This site on the Pseudomonas DNA-processing protein DprA poses a mixed chemical problem. Its exposed backbone offers hydrogen bonds that depend on precise geometry, while the side chains around it range from oily leucines and prolines to charged glutamates and arginines. A 63-residue minibinder has to accommodate them within one small fold. All structures and binding effects described here are computed, and none has been measured.

Target sequence: MKNHSPAELEARLRLHGLPELGPMRFLRLIEAFGSASSALAAPAGAWRTLGVPAEAAAARRSPAVREAAGEALRWLEGPRRHLLMWDDPGYPALLAEVADAPPLLYVEGAPETLERPQLAMVGSRRPPP

Starting binder: HRRPYEISVPLDDDDNPAVMRYEGRVWVAAAKGDTTYIAEVVTETPSEESIRASLDFLLEVIS

A model of the two together, with the target as the first chain:
């Protein structure tokens, strides 16, 4: 990924896959610890101090969480598949401004499409079949 | 939690399209000139068909 090592990318995917960890808690942990890798290594008590439920911290070593991160990484090895984090320069700025802004996006296709100097949202109904 | 990448949509390169996914939400994107146009796929359960339809519509609108 653009600003992140492969280890940090995996850590972000593991962190994101934890139960009771929505976008706000995910971002709070990364902000507080500086990285997802550091957050995963921190004591569970530090997570509780940040208002993150104990269930999330308890699941950090879950085989299912590791397996889900691995599946995502394998998908990303395919052609024209990319992961954009909210803090990557290629992340579409308009999506960062909405409520419940996605902290990450799975992208299929041409990521350079998202790099044009202007962005516009098209609000339209789906065309009839 | 639904894995957003479970619905893969193969894309042609001709108009540089992109599909972005997060959880159950999907957006399609296409570029024209200096502008990237983004539309959300508005459906309760995104599918390959609905994503292709939304992208085709976006491409038609900006053409």
């Amino acid at each position: 990924m653009k600003n992140h090592s492969p280890a940090e990318l995996e850590a972000r995917l593991r962190l994101h896959g934890l139960p009771e960890l929505g976008p706000m808690r995910f971002l709070r942990l990364i902000e507080a610890f500086g990285s997802a890798s550091s957050a995963l290594a921190a004591p569970a008590g530090a997570w509780r101090t940040l208002g993150v439920p104990a269930e999330a911290a308890a699941a950090r070593r879950s085989p299912a969480v590791r397996e889900a991160a691995g599946e995502a990484l394998r998908w990303l090895e395919g052609p024209r598949r990319h992961l954009l984090m909210w803090d990557d320069p290629g992340y579409p700025a308009l999506l960062a401004e909405v409520a419940d802004a996605p902290p990450l996006l799975y992208v299929e296709g041409a990521p350079e499409t998202l790099e044009r100097p202007q962005l516009a949202m098209v609000g339209s109904r789906r065309p009839p079949p | 939690h639904r894995r957003p990448y479970e619905i893969s949509v193969p894309l042609d390169d001709d108009d540089n399209p992109a599909v972005m996914r997060y959880e159950g939400r999907v957006w399609v994107a296409a570029a024209k000139g200096d502008t990237t146009y983004i539309a959300e796929v508005v459906t309760e359960t995104p599918s390959e068909e609905s994503i292709r339809a939304s992208l085709d519509f976006l491409l038609e609108v900006i053409s």

At the start, binder strand 1 pairs with the backbone of target Y106, E108 and A110. Binder strand 3 and the loop before it pair with target Q118, A120 and V122. Each round applies its changes to the working design, the best one so far.

Round 1 makes R3A, T36D and L58F, which per the model probably impair recognition of the target. Binder loop residue 3 loses its salt bridge to target E71, and helix residue 58 leaves target V122. In strand 3, D36 forms a salt bridge with target R116 but gives up threonine's backbone bonds to target Q118 and A120. Binder D34 also loses its contacts. The new charge pair may be poor compensation for the lost pairing, though the changes cannot be separated.

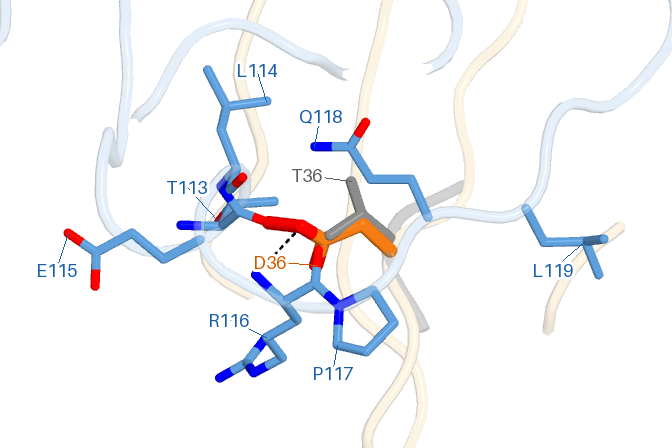
T36D near target T113, R116 and Q118, with the old side chain gray, the new one orange and target residues blue. Dashes in these pictures mark polar contacts in a single prediction; the text counts only contacts that most of the models share.

Round 2 makes Y5H, D12K and L58G. This variant is predicted to lose affinity for the target. Binder Y5 lies against target A72, W75 and Y106, whereas the smaller histidine reaches only W75. Loop residue 12 loses a faint contact with target R80, and G58 has no side chain to cover target V122. Binder D34 again comes away. Reduced packing is a plausible cause, and the starting design stays.

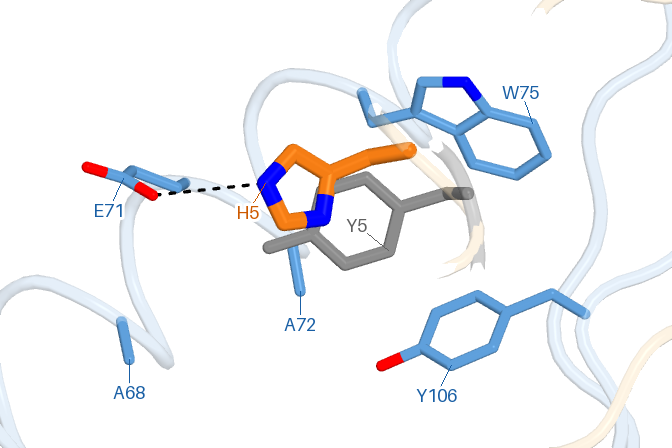
Y5H beside target A72, W75 and Y106.

Round 3 makes Y5W, D13L and R21I, after which predicted binding improves. The broad ring of W5 rests on target helix residues E71, A72 and W75, and loop residue L13 grazes target R80, E108 and G109. In strand 1, I21 keeps the backbone bond to target Y106 but loses the salt bridge to target E108, which therefore seems dispensable here. Isoleucine's preference for strands may help, but no change is isolated. All three enter the working design.

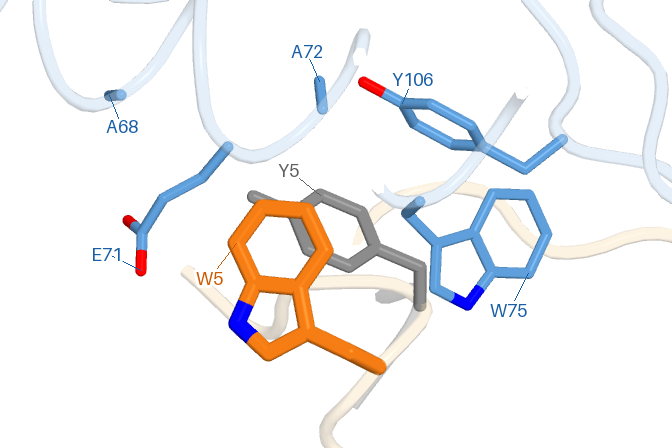
Y5W beside target E71, A72 and W75.

Round 4 makes V9P, A31W and F57L, and the model suggests that they impair recognition. Loop residue P9 only brushes target E108, where valine sat closely. In strand 2, W31 contacts target T113 as well as R116, but nearby binder G33 loses its backbone hydrogen bond to that arginine. Helix residue 57 remains peripheral. Proline's rigidity or tryptophan's bulk may disturb the loops, and the changes are dropped.

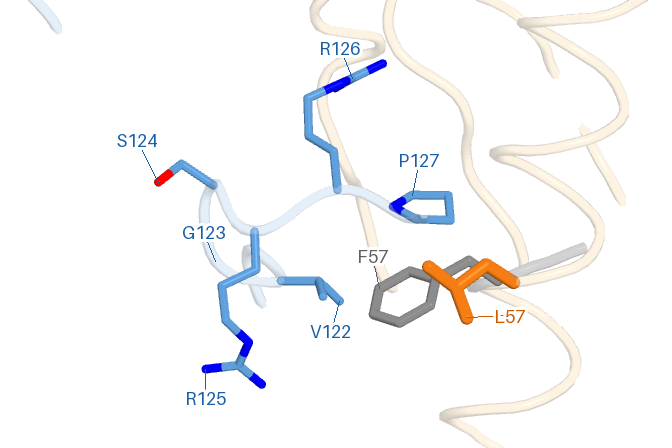
F57L near the target stretch from V122 to P127.

Round 5 makes D14E, P17A and E40T. The variant is expected to gain affinity. Loop residue 14 has no stable target contact before or after, A17 keeps strand 1's backbone bond to target A110, and T40 in strand 3 only skims target M121 and S124. These contacts do little to explain the gain, which may be indirect: binder L13 and M20 now meet target E108 and V107 respectively, and binder R25 bonds to the backbone of target D100. All three changes are carried forward.

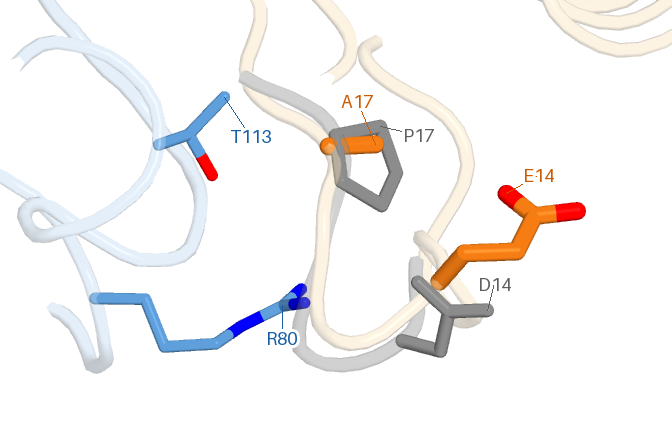
P17A and D14E with target R80 and T113.

Round 6 makes P10E, L13V and A17I, and modelled binding deteriorates. The shorter V13 no longer reaches target E108, while loop residue 10, previously clear of the target, brings a like charge to the fringe of that glutamate. I17 retains the bond to target A110, but binder N16 loses its bond to target T113. Several small disturbances may add up. The working design stands.

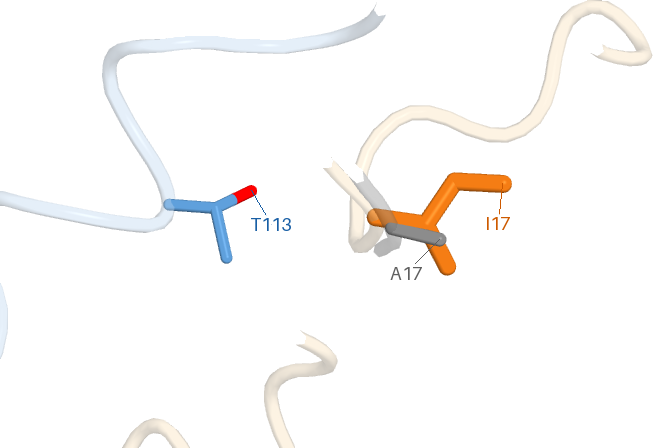
A17I beside target T113.

Round 7 makes W5Y, L13D and I38W, which per the model probably impair recognition severely. Binder I38 nestles against target P92 and M121 and pairs with target A120 and V122. W38 pairs with target L119 and M121 instead, suggesting that its bulk pushes strand 3 out of register. D13 also loses leucine's contact with target E108. Y5 makes ample contacts around target W75, yet the set is discarded.

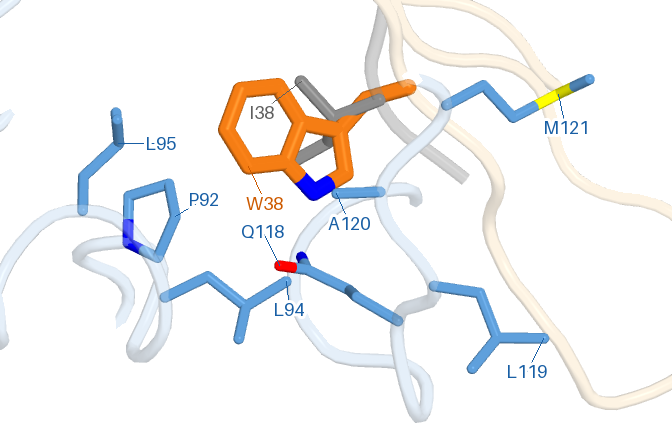
I38W among target P92, L95, A120 and M121.

Round 8 makes M20L, T36S and V42L. The variant is predicted to roughly keep the working design's affinity. In strand 1, L20 holds target L105 and L114 but releases L95 and V107, while loop residue 42 settles closer to target S124. Unlike the earlier aspartate, S36 preserves the bonds to the backbone of target T113, Q118 and A120, so a small hydroxyl side chain may suffice there. Nothing is carried forward.

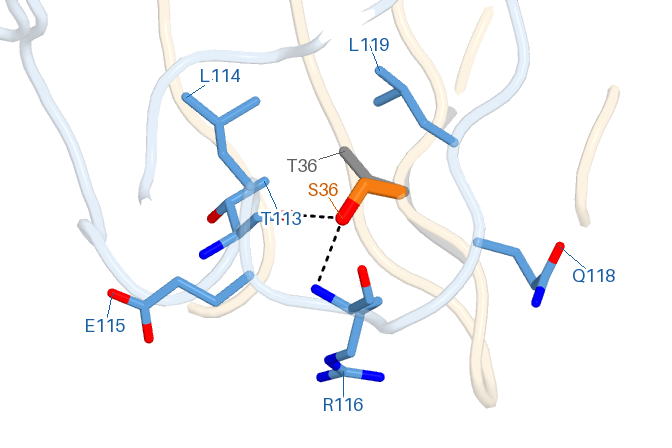
T36S near target T113, R116 and Q118.

Round 9 makes N16T, E49I and F57Q, after which computed binding remains comparable. Loop residue 16 still bonds to target T113 through backbone, an interaction that can survive a side-chain swap. Helix residue 49 has no lasting target contact in either form, and residue 57 loses only a glancing one with target V122. The working design is unchanged.

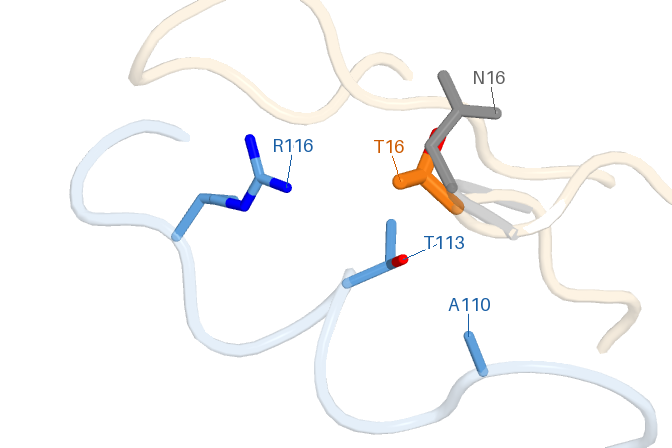
N16T near target A110, T113 and R116.

Round 10 makes K32Q, T43V and F57D, which according to the model probably leave recognition intact. Binder K32 and F57 only graze target R116 and V122 respectively, so little is lost when their replacements fall away. Loop residue 43 stays off the interface. These positions look tolerant, but the changes are not adopted.

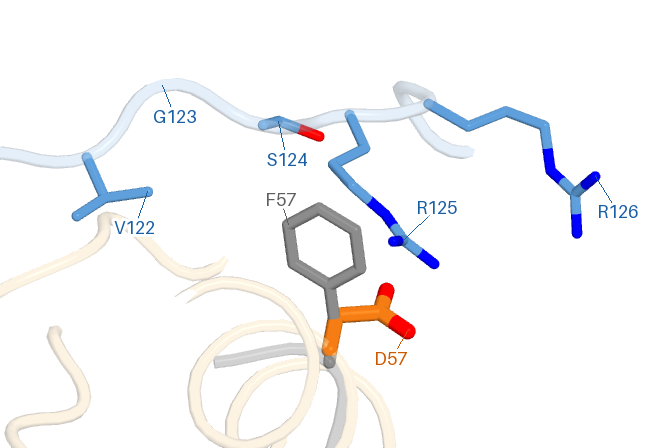
F57D near target V122, S124 and R126.

Round 11 makes E23K, V42R and L58F. This variant is expected to lose affinity. The formerly marginal loop residues 23 and 42 gain hydrogen bonds to the backbone of target L21 and R125 respectively, and F58 stays on target V122. However, binder Y22 loses its hydrogen bond to target H16, and binder D34 leaves target P117 and Q118. The new contacts may come at the expense of more useful ones, and the working design stays.

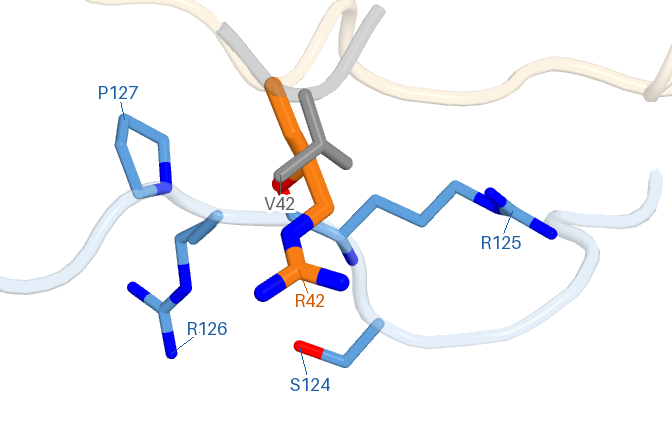
V42R beside target S124, R125 and R126.

Round 12 makes W5K, V9N and A29F, and predicted binding deteriorates sharply. K5 abandons tryptophan's seat on target E71, A72 and W75, and N9 trades packing on target E108 for a backbone hydrogen bond to target R81. New contacts from binder R2, I7 and S8 suggest a rearranged loop. In strand 2, F29 presses on target L114, which alanine hardly reached, so crowding is another possible cause. The changes are dropped.

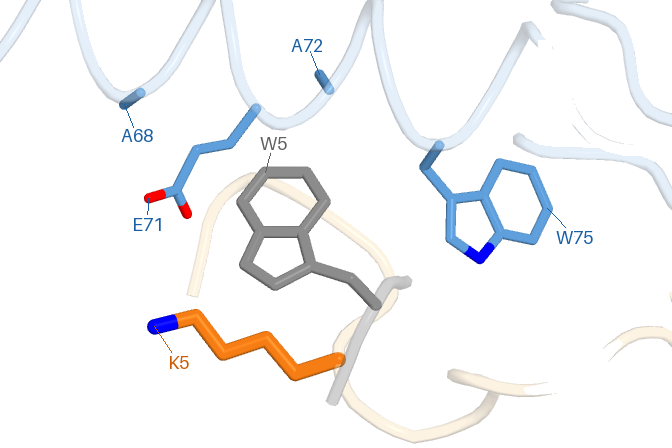
W5K beside target E71, A72 and W75.

Round 13 makes W5E, A17S and F57A, which per the model probably preserve recognition. E5 loses the ring's packing and puts a negative charge near target E71. S17 keeps the bond to target A110 and adds a backbone hydrogen bond to target T113, while A57 sheds a faint contact with target V122. The added bond may compensate, or the ring may matter less than its contacts suggest. Its loss alone therefore seems unlikely to explain round 12. The working design stands.

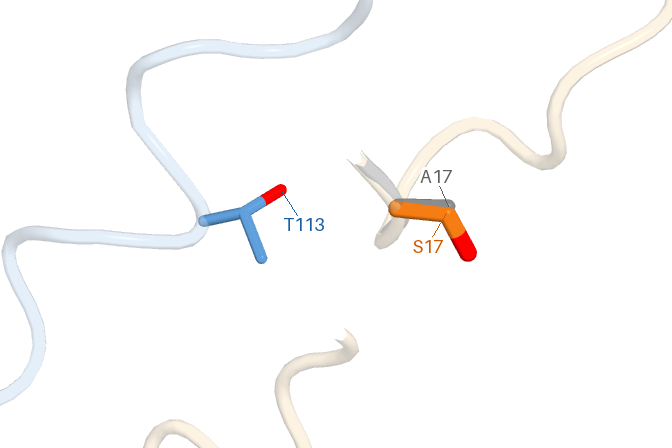
A17S beside target T113.

Round 14 makes R25K, W27D and G33A. The variant is predicted to lose much of its affinity, and the model cannot place it reliably on the target. In the working design, which is kept, W27 on strand 2 covers target L95, P102 and L105, a nonpolar patch where burying aspartate should be costly. The other changes may contribute, since binder R25 and G33 hydrogen-bond to target D100 and R116 respectively.

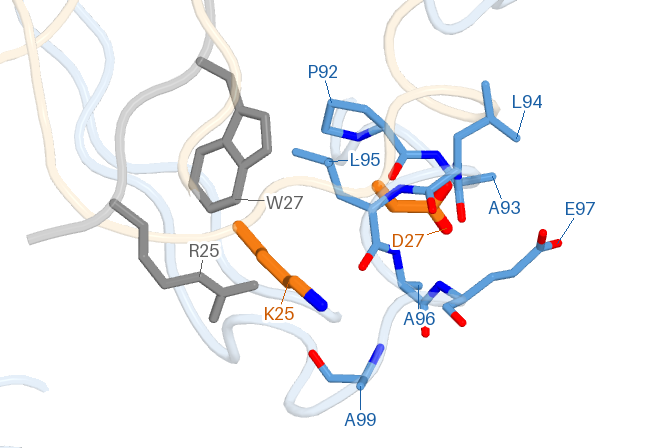
W27D and R25K, with the variant laid onto the working design's pose, near target L95, E97 and A99.

Round 15 makes D15L, Y22I and D34T, after which computed binding deteriorates greatly. Binder Y22 hydrogen-bonds to target H16 and lies along target P102, P103 and L104. Lacking both ring and hydroxyl, I22 contacts only target P102 and L105. T34 loses the backbone bond to target Q118 and loosens from target P117, while loop residue 15 stays marginal. Position 22, position 34 or both could be responsible, and nothing is kept.

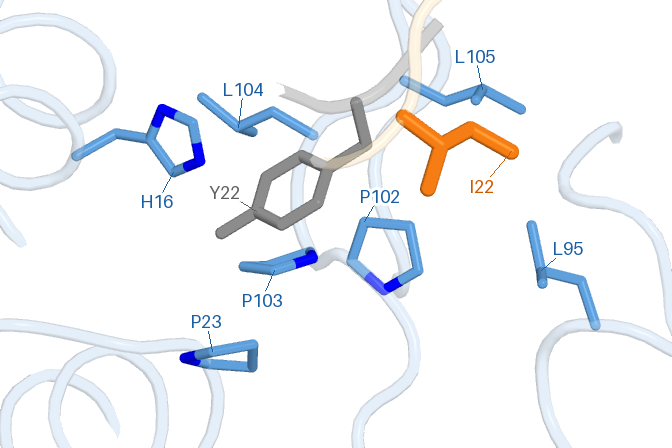
Y22I among target H16, P102, L104 and L105.

Round 16 makes P10W, A18W and D34T, which per the model probably impair recognition heavily. No trustworthy bound arrangement emerges, leaving only the old contacts as evidence. Binder P10 sits off the interface, but A18 in strand 1 fits against target G109 and T113, where tryptophan may have no room. D34T, shared with round 15, is also a suspect. The changes are dropped.

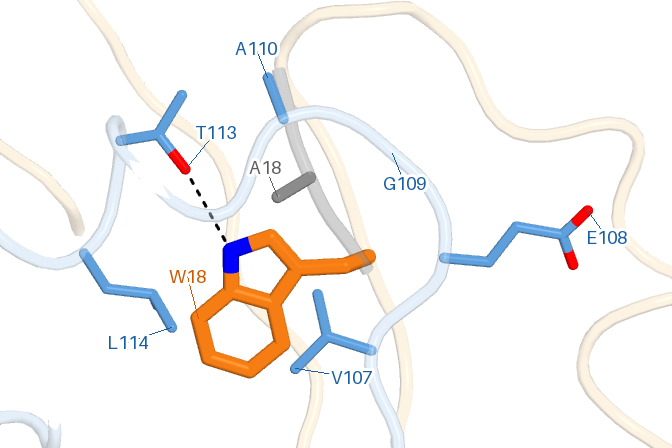
A18W near target G109, T113 and L114.

The best design overall is the one from round 5, carrying Y5W, D13L, D14E, P17A, R21I and E40T. It is predicted to bind better than the start, with a confidently modelled interface.

Final binder: HRRPWEISVPLDLEDNAAVMIYEGRVWVAAAKGDTTYIATVVTETPSEESIRASLDFLLEVIS

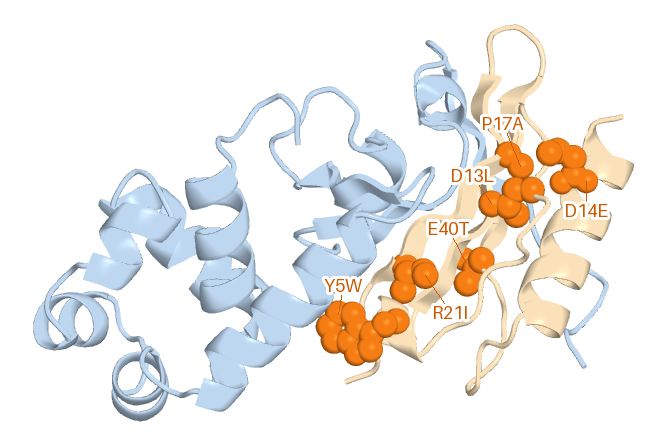
The whole final complex, with the target pale blue, the binder pale orange and side chains that differ from the start as orange spheres.

The predictions favor a binder that keeps both runs of backbone pairing: binder 17, 19 and 21 with target A110, E108 and Y106, and binder 34, 36 and 38 with target Q118, A120 and V122. Because changes always come in groups, the side-chain preferences are inferences. They point to threonine or serine at binder 36, an isoleucine-sized residue at 38, a small one at 18, and an undisturbed G33 and D34 loop. Over the target's leucines and prolines, they favor methionine or leucine at binder 20, tryptophan at 27, and tyrosine at 22, which also hydrogen-bonds to target H16.

Binder W5, L13, A17 and I21 accompany the predicted gains, although position 5 can lose its ring in at least one setting. Binder positions 32, 43, 49 and 57 appear permissive. The predictions disfavor aspartate at 27 or 36, bulky rings at 18 or 38, and new peripheral contacts gained at the cost of backbone pairing.